User: The target is the acyl carrier protein AcpXL from Neorickettsia.

Target sequence: MGATQEKLRKIVLEHTVKVSVMGALNLSDEKYDEIKLETDLSSELGIDSLDAAEIIMRVEEDHDLEEIPEDYARKANTVKHIYDYLLEHCTKPLDKLVDFTKKDVLFNKFLASVAVSFNCELANLEAVSSMSDLVSVLISASAK

Starting antibody Fv, numbered sequentially along its heavy (HC) and light (LC) chains: VH: QVQLVQSGGGLVKPGGSLRLSCAASGFTFDLNRMSWIRQAPGKGLEWVSDIYSSGSNTEYADFVKGRLTISRDNVKNSMYLHMNSLRVEDTAVYYCARNGLFDQVWGQGTLVTVSA VL: EIVMTQSPGTLSLSPGETATLSCRASQMVRGALLAWYQQRRGQAPRLLIYGARFRATDTPDRFRGSGSGTDFILTISRLEPEDFAVYYCQYYASPTKTFGQGTKLEIK

Predicted starting complex, target first:
């Protein structure tokens, strides 16, 4: 896998873990920018064991994972802990992780994150209709 | 050592009032959701009430709404169940419990007997 | 209102055997809100399993929770004498946060 695809995978998984956490906690879309990889789930989001179970199960469901090992789940205190697990174990194709047919607020947050990370204009990404189109645009941008 | 120590039970007539206390030690009380659960003699467990860490968010079972009030004092590390208009069917052992991440701590139980 | 029905009411087994305890919800429920409790004679209950499958602190690994939807199972492998107790499931959701009626696990 090329460097562009590898960098994009990291951005995709950072996006999808935030969406999974927000969905599990029923947070409004405007909370997206308030959630960072370093966000502590307990002290910043106020979760207890019931919320933790929902987050883990939602992450498993959204990423087509086998059950996350109990000893890992118990140590997942930050969004980053879950993100690191996804980096190592998620095999779901990128085109299945992001739905390009739903151009909602969270999708636009994803595109903005890509634009910032690849130092390109968001306008050049807004017309992209698939993950393969996005990769092609990003490869062309980095060749320049 | 983590502990919840309960007090305040006893015998009361129908229509009477009691206050149950649950004193916490060995953990950071003000970060935890707390619960009351009861068990009538020879019967199963029944959820009564929850109170969130700030004390401003509370939940009650339908059968006790309006008669029982949960409260907490995070300075004294204590939780209370204020019981009014008691009925014979409220006779039970009342447990306090701390809901934490990955664990729960239970008090020893306090018997409330409501009898004419 | 959601009713949690446990079966069997009483289960008689010997140490070393495997116990299978059932908890059935009257409608679809989220497994994240399903918990199992143990109550030994004369003691307060204790949390064993939360989120249908996660062991609470100090729960032995012979205890396993599973299931989804309406059907949930607690499996206790290689029964020890201290495992003979009453077991409750709970669906931890407003407004009722309902317990099942319990399964008594007794020594044969």
């Amino acid at each position: 896998m090329g460097a562009t695809q590898e960098k994009l995978r990291k951005i995709v998984l950072e996006h999808t873990v935030k969406v999974s956490v927000m969905g599990a906690l029923n947070l409004s879309d405007e909370k997206y920018d308030e959630i960072k990889l370093e966000t502590d789930l307990s002290s910043e989001l106020g979760i207890d064991s019931l919320d933790a179970a929902e987050i883990i199960m939602r992450v498993e469901e959204d990423h087509d994972l086998e059950e996350i090992p109990e000893d890992y789940a118990r140590k997942a205190n930050t969004v980053k802990h879950i993100y690191d697990y996804l980096l190592e174990h998620c095999t779901k194709p990128l085109d299945k992780l992001v739905d390009f047919t739903k151009k909602d607020v969270l999708f636009n947050k994803f595109l903005a994150s890509v634009a910032v990370s690849f130092n390109c204009e968001l306008a050049n990404l807004e017309a992209v209709s698939s993950m393969s189109d996005l990769v092609s645009v990003l490869i062309s941008a980095s060749a320049k | 050592q983590v502990q919840l120590v309960q007090s305040g039970g006893g015998l009361v007539k129908p229509g009477g009032s009691l206050r149950l206390s649950c004193a916490a030690s060995g953990f950071t009380f003000d970060l935890n959701r707390m619960s009351w659960i009861r068990q009538a003699p020879g019967k199963g467990l029944e959820w009564v009430s929850d109170i969130y860490s700030s004390g401003s968010n509370t939940e009650y079972a339908d059968f006790v709404k309006g008669r029982l009030t949960i409260s907490r004092d995070n300075v004294k590390n204590s939780m209370y169940l204020h019981m009014n208009s008691l009925r014979v069917e409220d006779t039970a052992v009342y447990y306090c419990a701390r809901n934490g991440l990955f664990d729960q701590v239970w008090g020893q139980g306090t018997l409330v007997t409501v009898s004419a | 209102e959601i009713v949690m029905t446990q079966s069997p009411g009483t289960l008689s087994l010997s140490p070393g055997e495997t116990a299978t305890l059932s908890c059935r919800a009257s409608q679809m429920v989220r497994g994240a809100l399903l918990a199992w409790y143990q109550q030994r004679r004369g003691q307060a209950p204790r949390l064993l399993i939360y989120g249908a499958r996660f062991r609470a602190t100090d729960t032995p690994d012979r205890f396993r929770g599973s299931g989804s939807g309406t059907d949930f199972i607690l499996t206790i492998s290689r029964l020890e004498p201290e495992d003979f107790a009453v077991y409750y499931c709970q669906y931890y959701a407003s407004p009722t946060k309902t317990f099942g009626q319990g399964t008594k696990l007794e020594i044969k």

Expert: Every structure and binding outcome here is a computational prediction, not a measurement.

User: Is HC p.Asn99Pro/p.Leu101Ile with LC p.Val29Ile/p.Ala93Ser likely to gain or lose affinity?

Expert: Of these, only HC Leu101 reaches the target, grazing its Ser42, Asp48, Ser49 and Ala52. Predicted affinity falls sharply. No reliable complex emerges; proline may distort CDR-H3, but its effect is not isolated.

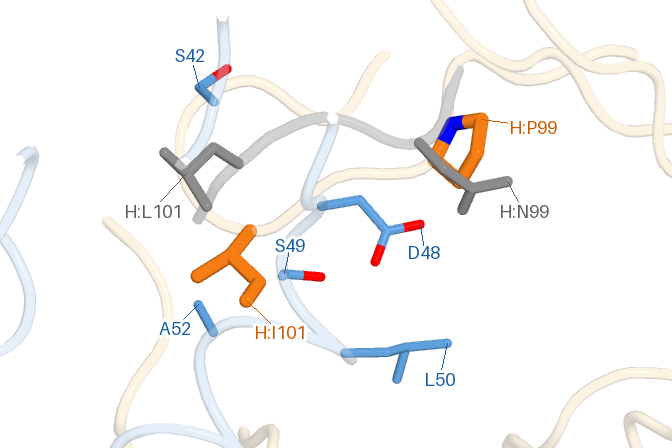
HC p.Asn99Pro/p.Leu101Ile overlaid on the earlier pose, with old side chains gray, new ones orange, and target residues, including Asp48 and Ser49, blue. In every panel, a dashed line is a polar contact in that particular model; the text follows the consensus of the predictions, so the two can differ.

User: Does LC p.Gly31Ala/p.Tyr50Trp/p.Arg53Gly/p.Phe54Tyr strengthen binding?

Expert: LC Gly31 brushes target Met57, LC Tyr50 meets Ser49 and Ala53, LC Arg53 forms salt bridges with Glu60 and Glu67, and LC Phe54 covers Ala53, Ile56, Glu70 and Ala73. Predicted binding gets far weaker. The binder's placement becomes uncertain, perhaps through lost charge pairing or crowding by larger rings.

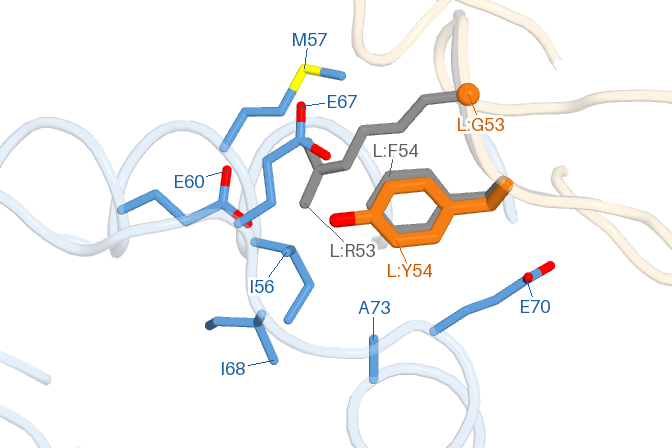
LC p.Arg53Gly/p.Phe54Tyr overlaid on the earlier pose, near target Ile56, Glu60, Glu67 and Glu70.

User: Could HC p.Phe102Asn cost some grip?

Expert: HC Phe102 rests against target Arg74. The modelled grip loosens. Asparagine makes no lasting contact, suggesting that the ring's packing against arginine is useful.

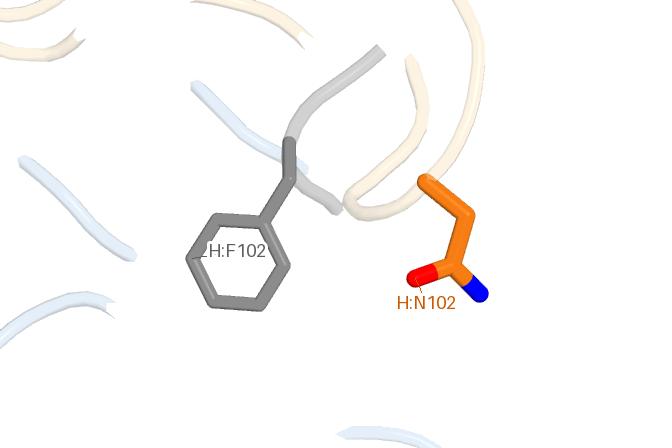
HC p.Phe102Asn, with the old binder overlaid on the new pose.

User: Assess HC p.Leu101Ser/p.Phe102Gly with LC p.Gly51Asp/p.Arg55Glu.

Expert: Besides the HC contacts already described, LC Gly51 grazes target Ala53 and Met57, while LC Arg55 pairs with Glu70 and has backbone hydrogen bonds with Glu70 and Arg74. A large affinity loss is predicted. No dependable pose remains; plausibly, the acidic surface repels the added carboxylates while CDR-H3 loses packing.

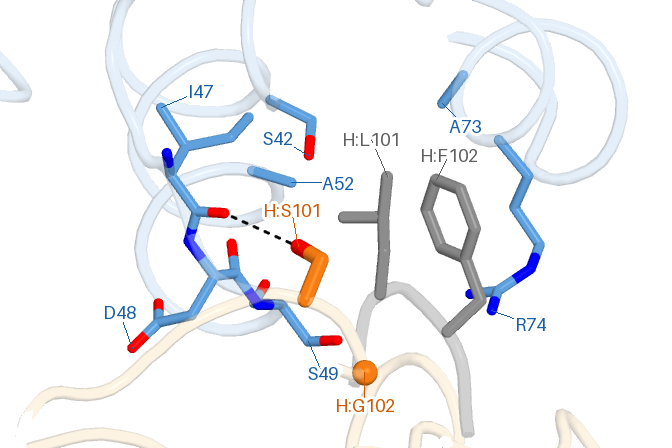
HC p.Leu101Ser/p.Phe102Gly near target Ser42, Ser49 and Arg74.

User: Does LC p.Lys97Arg strengthen the hold?

Expert: LC Lys97 has no stable target contact. Predicted binding stays roughly where it was. Arginine keeps the charge and makes no stable contact either, although HC Leu101 now leans on target Ser42. The starting Fv remains the best design so far.

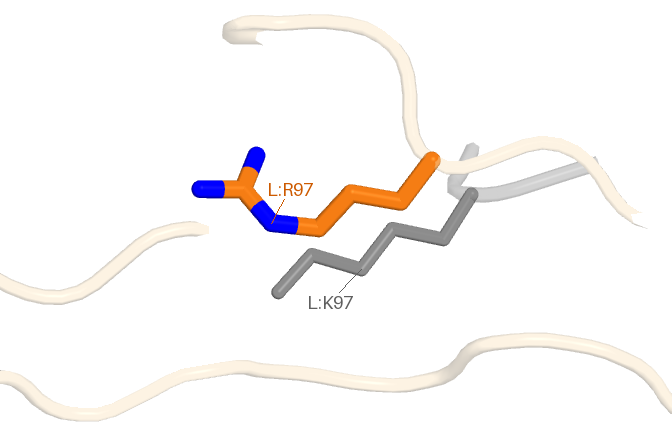
The site of LC p.Lys97Arg.

User: Could HC p.Leu101Ser with LC p.Leu33Val/p.Arg53Val/p.Phe54Ile loosen the grip?

Expert: HC Leu101 skims the target around Ser49, LC Leu33 brushes Leu50, LC Arg53 pairs with Glu60 and Glu67, and LC Phe54 covers the Ile56 patch. The predicted grip loosens greatly. No convincing complex forms, possibly because the smaller side chains give up both salt bridges and aromatic packing.

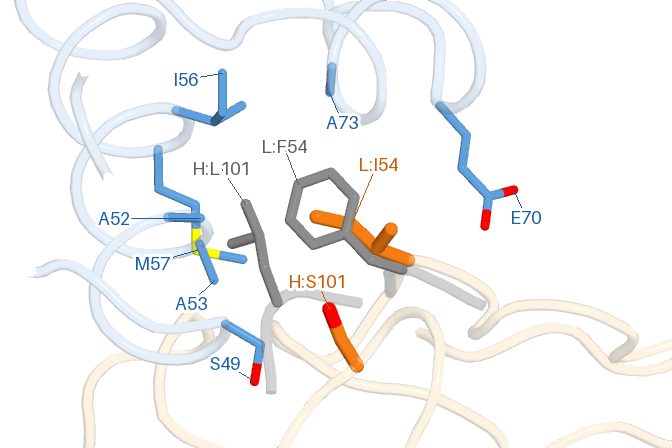
HC p.Leu101Ser and LC p.Phe54Ile overlaid on the earlier pose, near target Ser49, Ile56 and Ala73.

User: Is HC p.Asn57Ser/p.Gly100Ser/p.Phe102Gly with LC p.Thr96Arg likely to gain or lose affinity?

Expert: HC Gly100 grazes target Ser49 and HC Phe102 meets Arg74; the others lack steady contacts. The variant is predicted to lose much of its affinity. Its pose is unresolved, but moving a glycine within CDR-H3 may change the loop's shape.

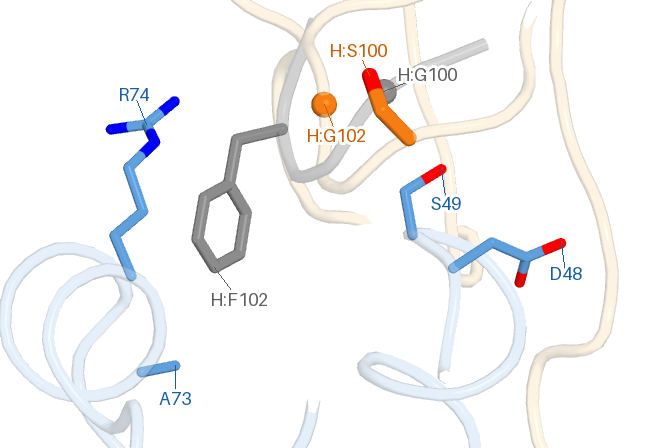
HC p.Gly100Ser/p.Phe102Gly near target Ser49 and Arg74.

User: Does HC p.Asn99His/p.Phe102Asn with LC p.Leu33Lys/p.Thr96Ser strengthen binding?

Expert: HC Phe102 meets target Arg74 and LC Leu33 brushes Leu50; the others have no regular partner. Predicted binding strengthens, making this the best design so far. HC His99 lies against target Asp48, HC Asn102 grazes Arg74, LC Lys33 just reaches Glu54, and LC Ser96 stays unengaged. Since HC p.Phe102Asn alone is unfavorable, histidine and lysine beside acidic residues may compensate, though neither is tested separately.

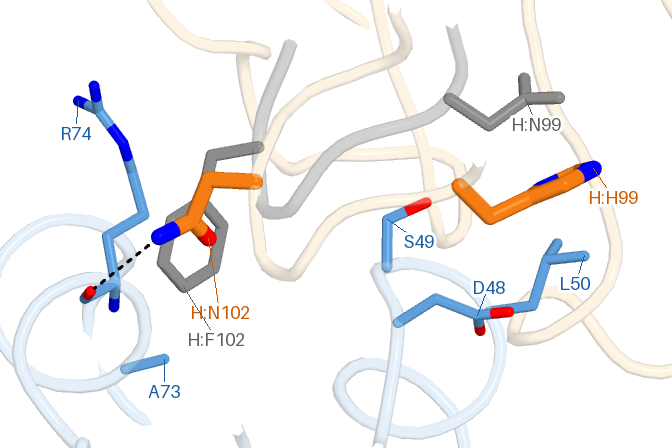
HC p.Asn99His/p.Phe102Asn near target Asp48 and Arg74.

User: Could adding HC p.Leu101Phe cost some grip?

Expert: HC Leu101 now touches target Ile47 and shares a backbone-to-backbone hydrogen bond with Ser49. The modelled grip tightens, so the substitution is kept. Phenylalanine retains both contacts and also packs against target Ser42, Ala52 and Asn77, while LC Arg55 settles against Arg74. The broader ring probably fills this site better.

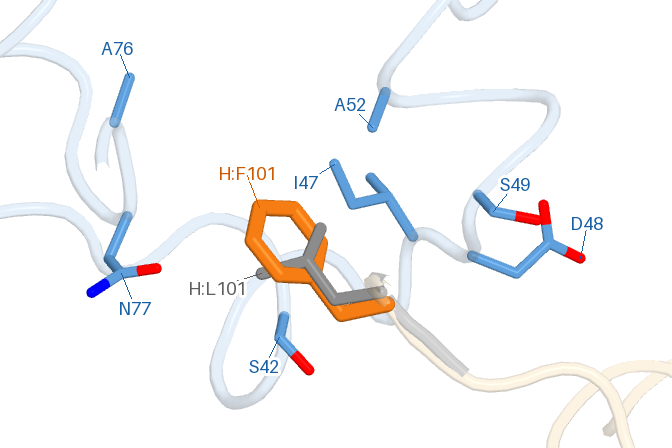
HC p.Leu101Phe among target Ser42, Ile47, Ala52 and Asn77.

User: Assess HC p.Arg33Tyr/p.Asn102Tyr with LC p.Arg30Asn/p.Ala32Trp.

Expert: HC Arg33 pairs with target Asp48 and Asp51, and LC Arg30 with Glu54 and Glu61. HC Asn102 grazes Arg74, and LC Ala32 nestles against Ala53, Glu54 and Met57. Expected affinity drops steeply. No trustworthy pose results; lost salt bridges and tryptophan's bulk in a snug site are both plausible causes.

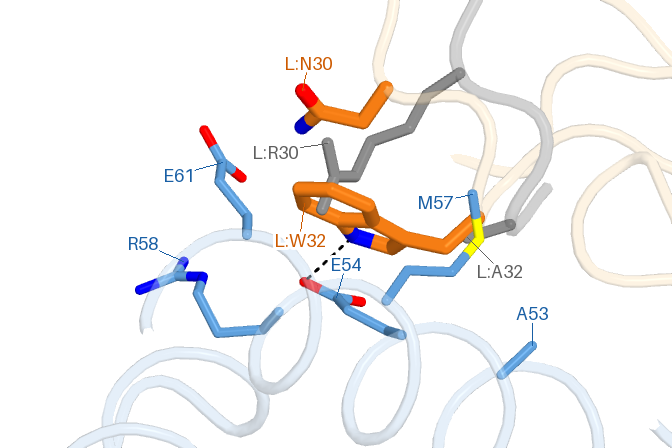
LC p.Arg30Asn/p.Ala32Trp near target Glu54, Met57 and Glu61.

User: Does LC p.Tyr50Thr strengthen the hold?

Expert: This framework tyrosine rests on target Ser49. Predicted binding gets weaker. Threonine touches target Ser49 and Leu50, LC Lys33 pairs with Glu54, and LC Phe54 reaches Met57. However, HC Arg33, HC Phe101 and LC Arg30 lose their packing against target Leu50, Ala52 and Met57, respectively. Tyrosine may therefore help seat the surrounding loops.

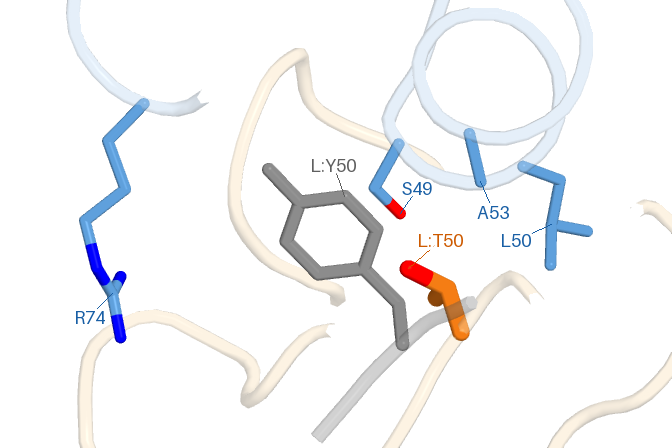
LC p.Tyr50Thr near target Ser49, Leu50 and Ala53.

User: Could HC p.Gln104Glu loosen the grip?

Expert: HC Gln104, in CDR-H3, has no persistent target contact. The predicted grip tightens, and the substitution carries forward. Glutamate has no such contact either, and HC Arg33 lets go of target Leu50 and Asp51, so the contacts do not explain the gain.

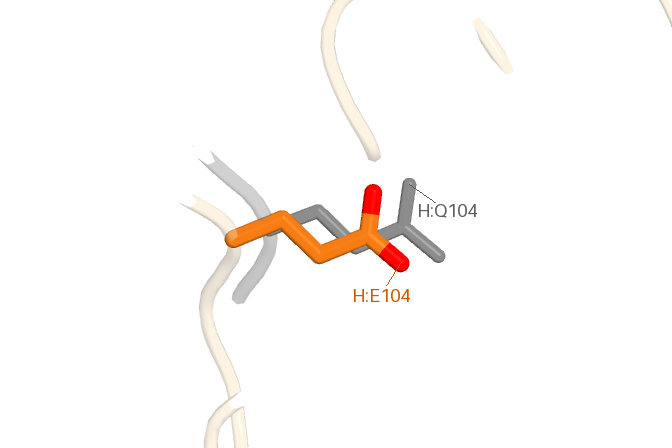
The site of HC p.Gln104Glu.

User: Is HC p.Leu31Ser with LC p.Gly31Ala/p.Ala93Ser/p.Lys97Arg likely to gain or lose affinity?

Expert: HC Leu31, in CDR-H1, lies against target Gly46 and LC Gly31 brushes Met57; neither CDR-L3 residue engages steadily. A gain is predicted, giving a new best design so far. HC Ser31 only skims target Gly46, LC Ala31 still brushes Met57, and the others remain unengaged, leaving the reason unclear.

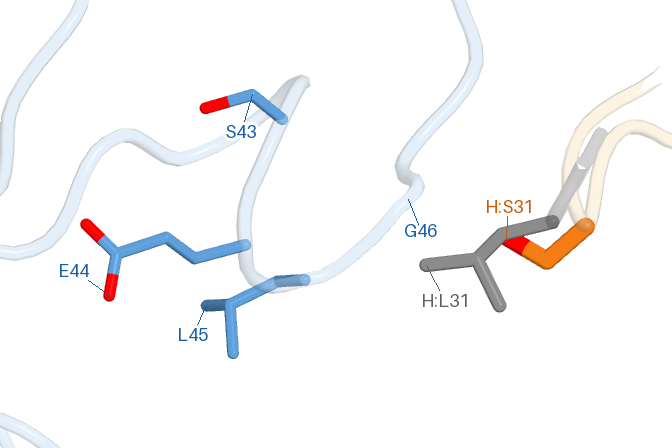
HC p.Leu31Ser near target Leu45 and Gly46.

User: Does HC p.Phe101Gly strengthen binding?

Expert: HC Phe101 sits against target Ser42, Ile47 and Ala52, with its backbone bonded to Ser49. Predicted binding gets far weaker. The binder shifts, and glycine only grazes target Ser49 and Leu50. HC Arg33 and HC His99 lose Asp48, and HC Gly100 loses its backbone bond to Ser49. New contacts from HC Asn102, LC Ala31 and LC Tyr50 do not compensate. The ring probably anchors CDR-H3, which glycine leaves more flexible.

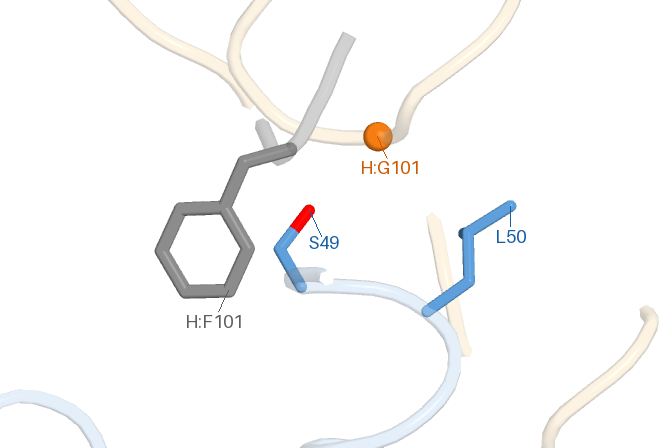
HC p.Phe101Gly near target Ser49 and Leu50, with the old binder overlaid on the new pose.

User: Which design is best overall, and what does this target want?

Expert: The best carries HC p.Leu31Ser/p.Asn99His/p.Leu101Phe/p.Phe102Asn/p.Gln104Glu and LC p.Gly31Ala/p.Leu33Lys/p.Ala93Ser/p.Thr96Ser/p.Lys97Arg. It is predicted to bind far better than the start, with a confidently modelled interface.

Final sequence: VH: QVQLVQSGGGLVKPGGSLRLSCAASGFTFDSNRMSWIRQAPGKGLEWVSDIYSSGSNTEYADFVKGRLTISRDNVKNSMYLHMNSLRVEDTAVYYCARHGFNDEVWGQGTLVTVSA VL: EIVMTQSPGTLSLSPGETATLSCRASQMVRAAKLAWYQQRRGQAPRLLIYGARFRATDTPDRFRGSGSGTDFILTISRLEPEDFAVYYCQYYSSPSRTFGQGTKLEIK

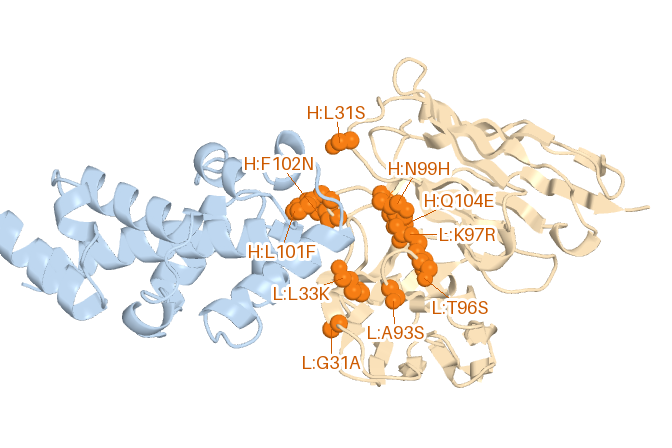
The final complex, with the target pale blue, the binder pale orange and side chains that differ from the start as orange spheres.

The predictions favor positive side chains facing the target's acidic ones: HC Arg33 at Asp48, LC Arg30 at Glu54 and Glu61, LC Lys33 at Glu54, LC Arg53 at Glu60 and Glu67, and LC Arg55 at Glu70 and Asp71.

They also favor aromatic packing, most clearly HC Phe101 against target Ser42, Ile47 and Ala52, and LC Tyr50 against Ser49. LC Phe54 covers the Ile56 patch, LC Tyr92 meets Leu50, and HC His99 meets Asp48. Small residues suit the close approaches, with LC Ala32 against the Ala53 helix and HC Gly100 bonded to the Ser49 backbone.

The predictions argue directly against shrinking HC Phe101 or LC Tyr50. Removing interface arginines, adding acids to CDR-L2, enlarging LC Ala32 or putting proline in CDR-H3 also looks unfavorable, though that evidence comes only from combined substitutions.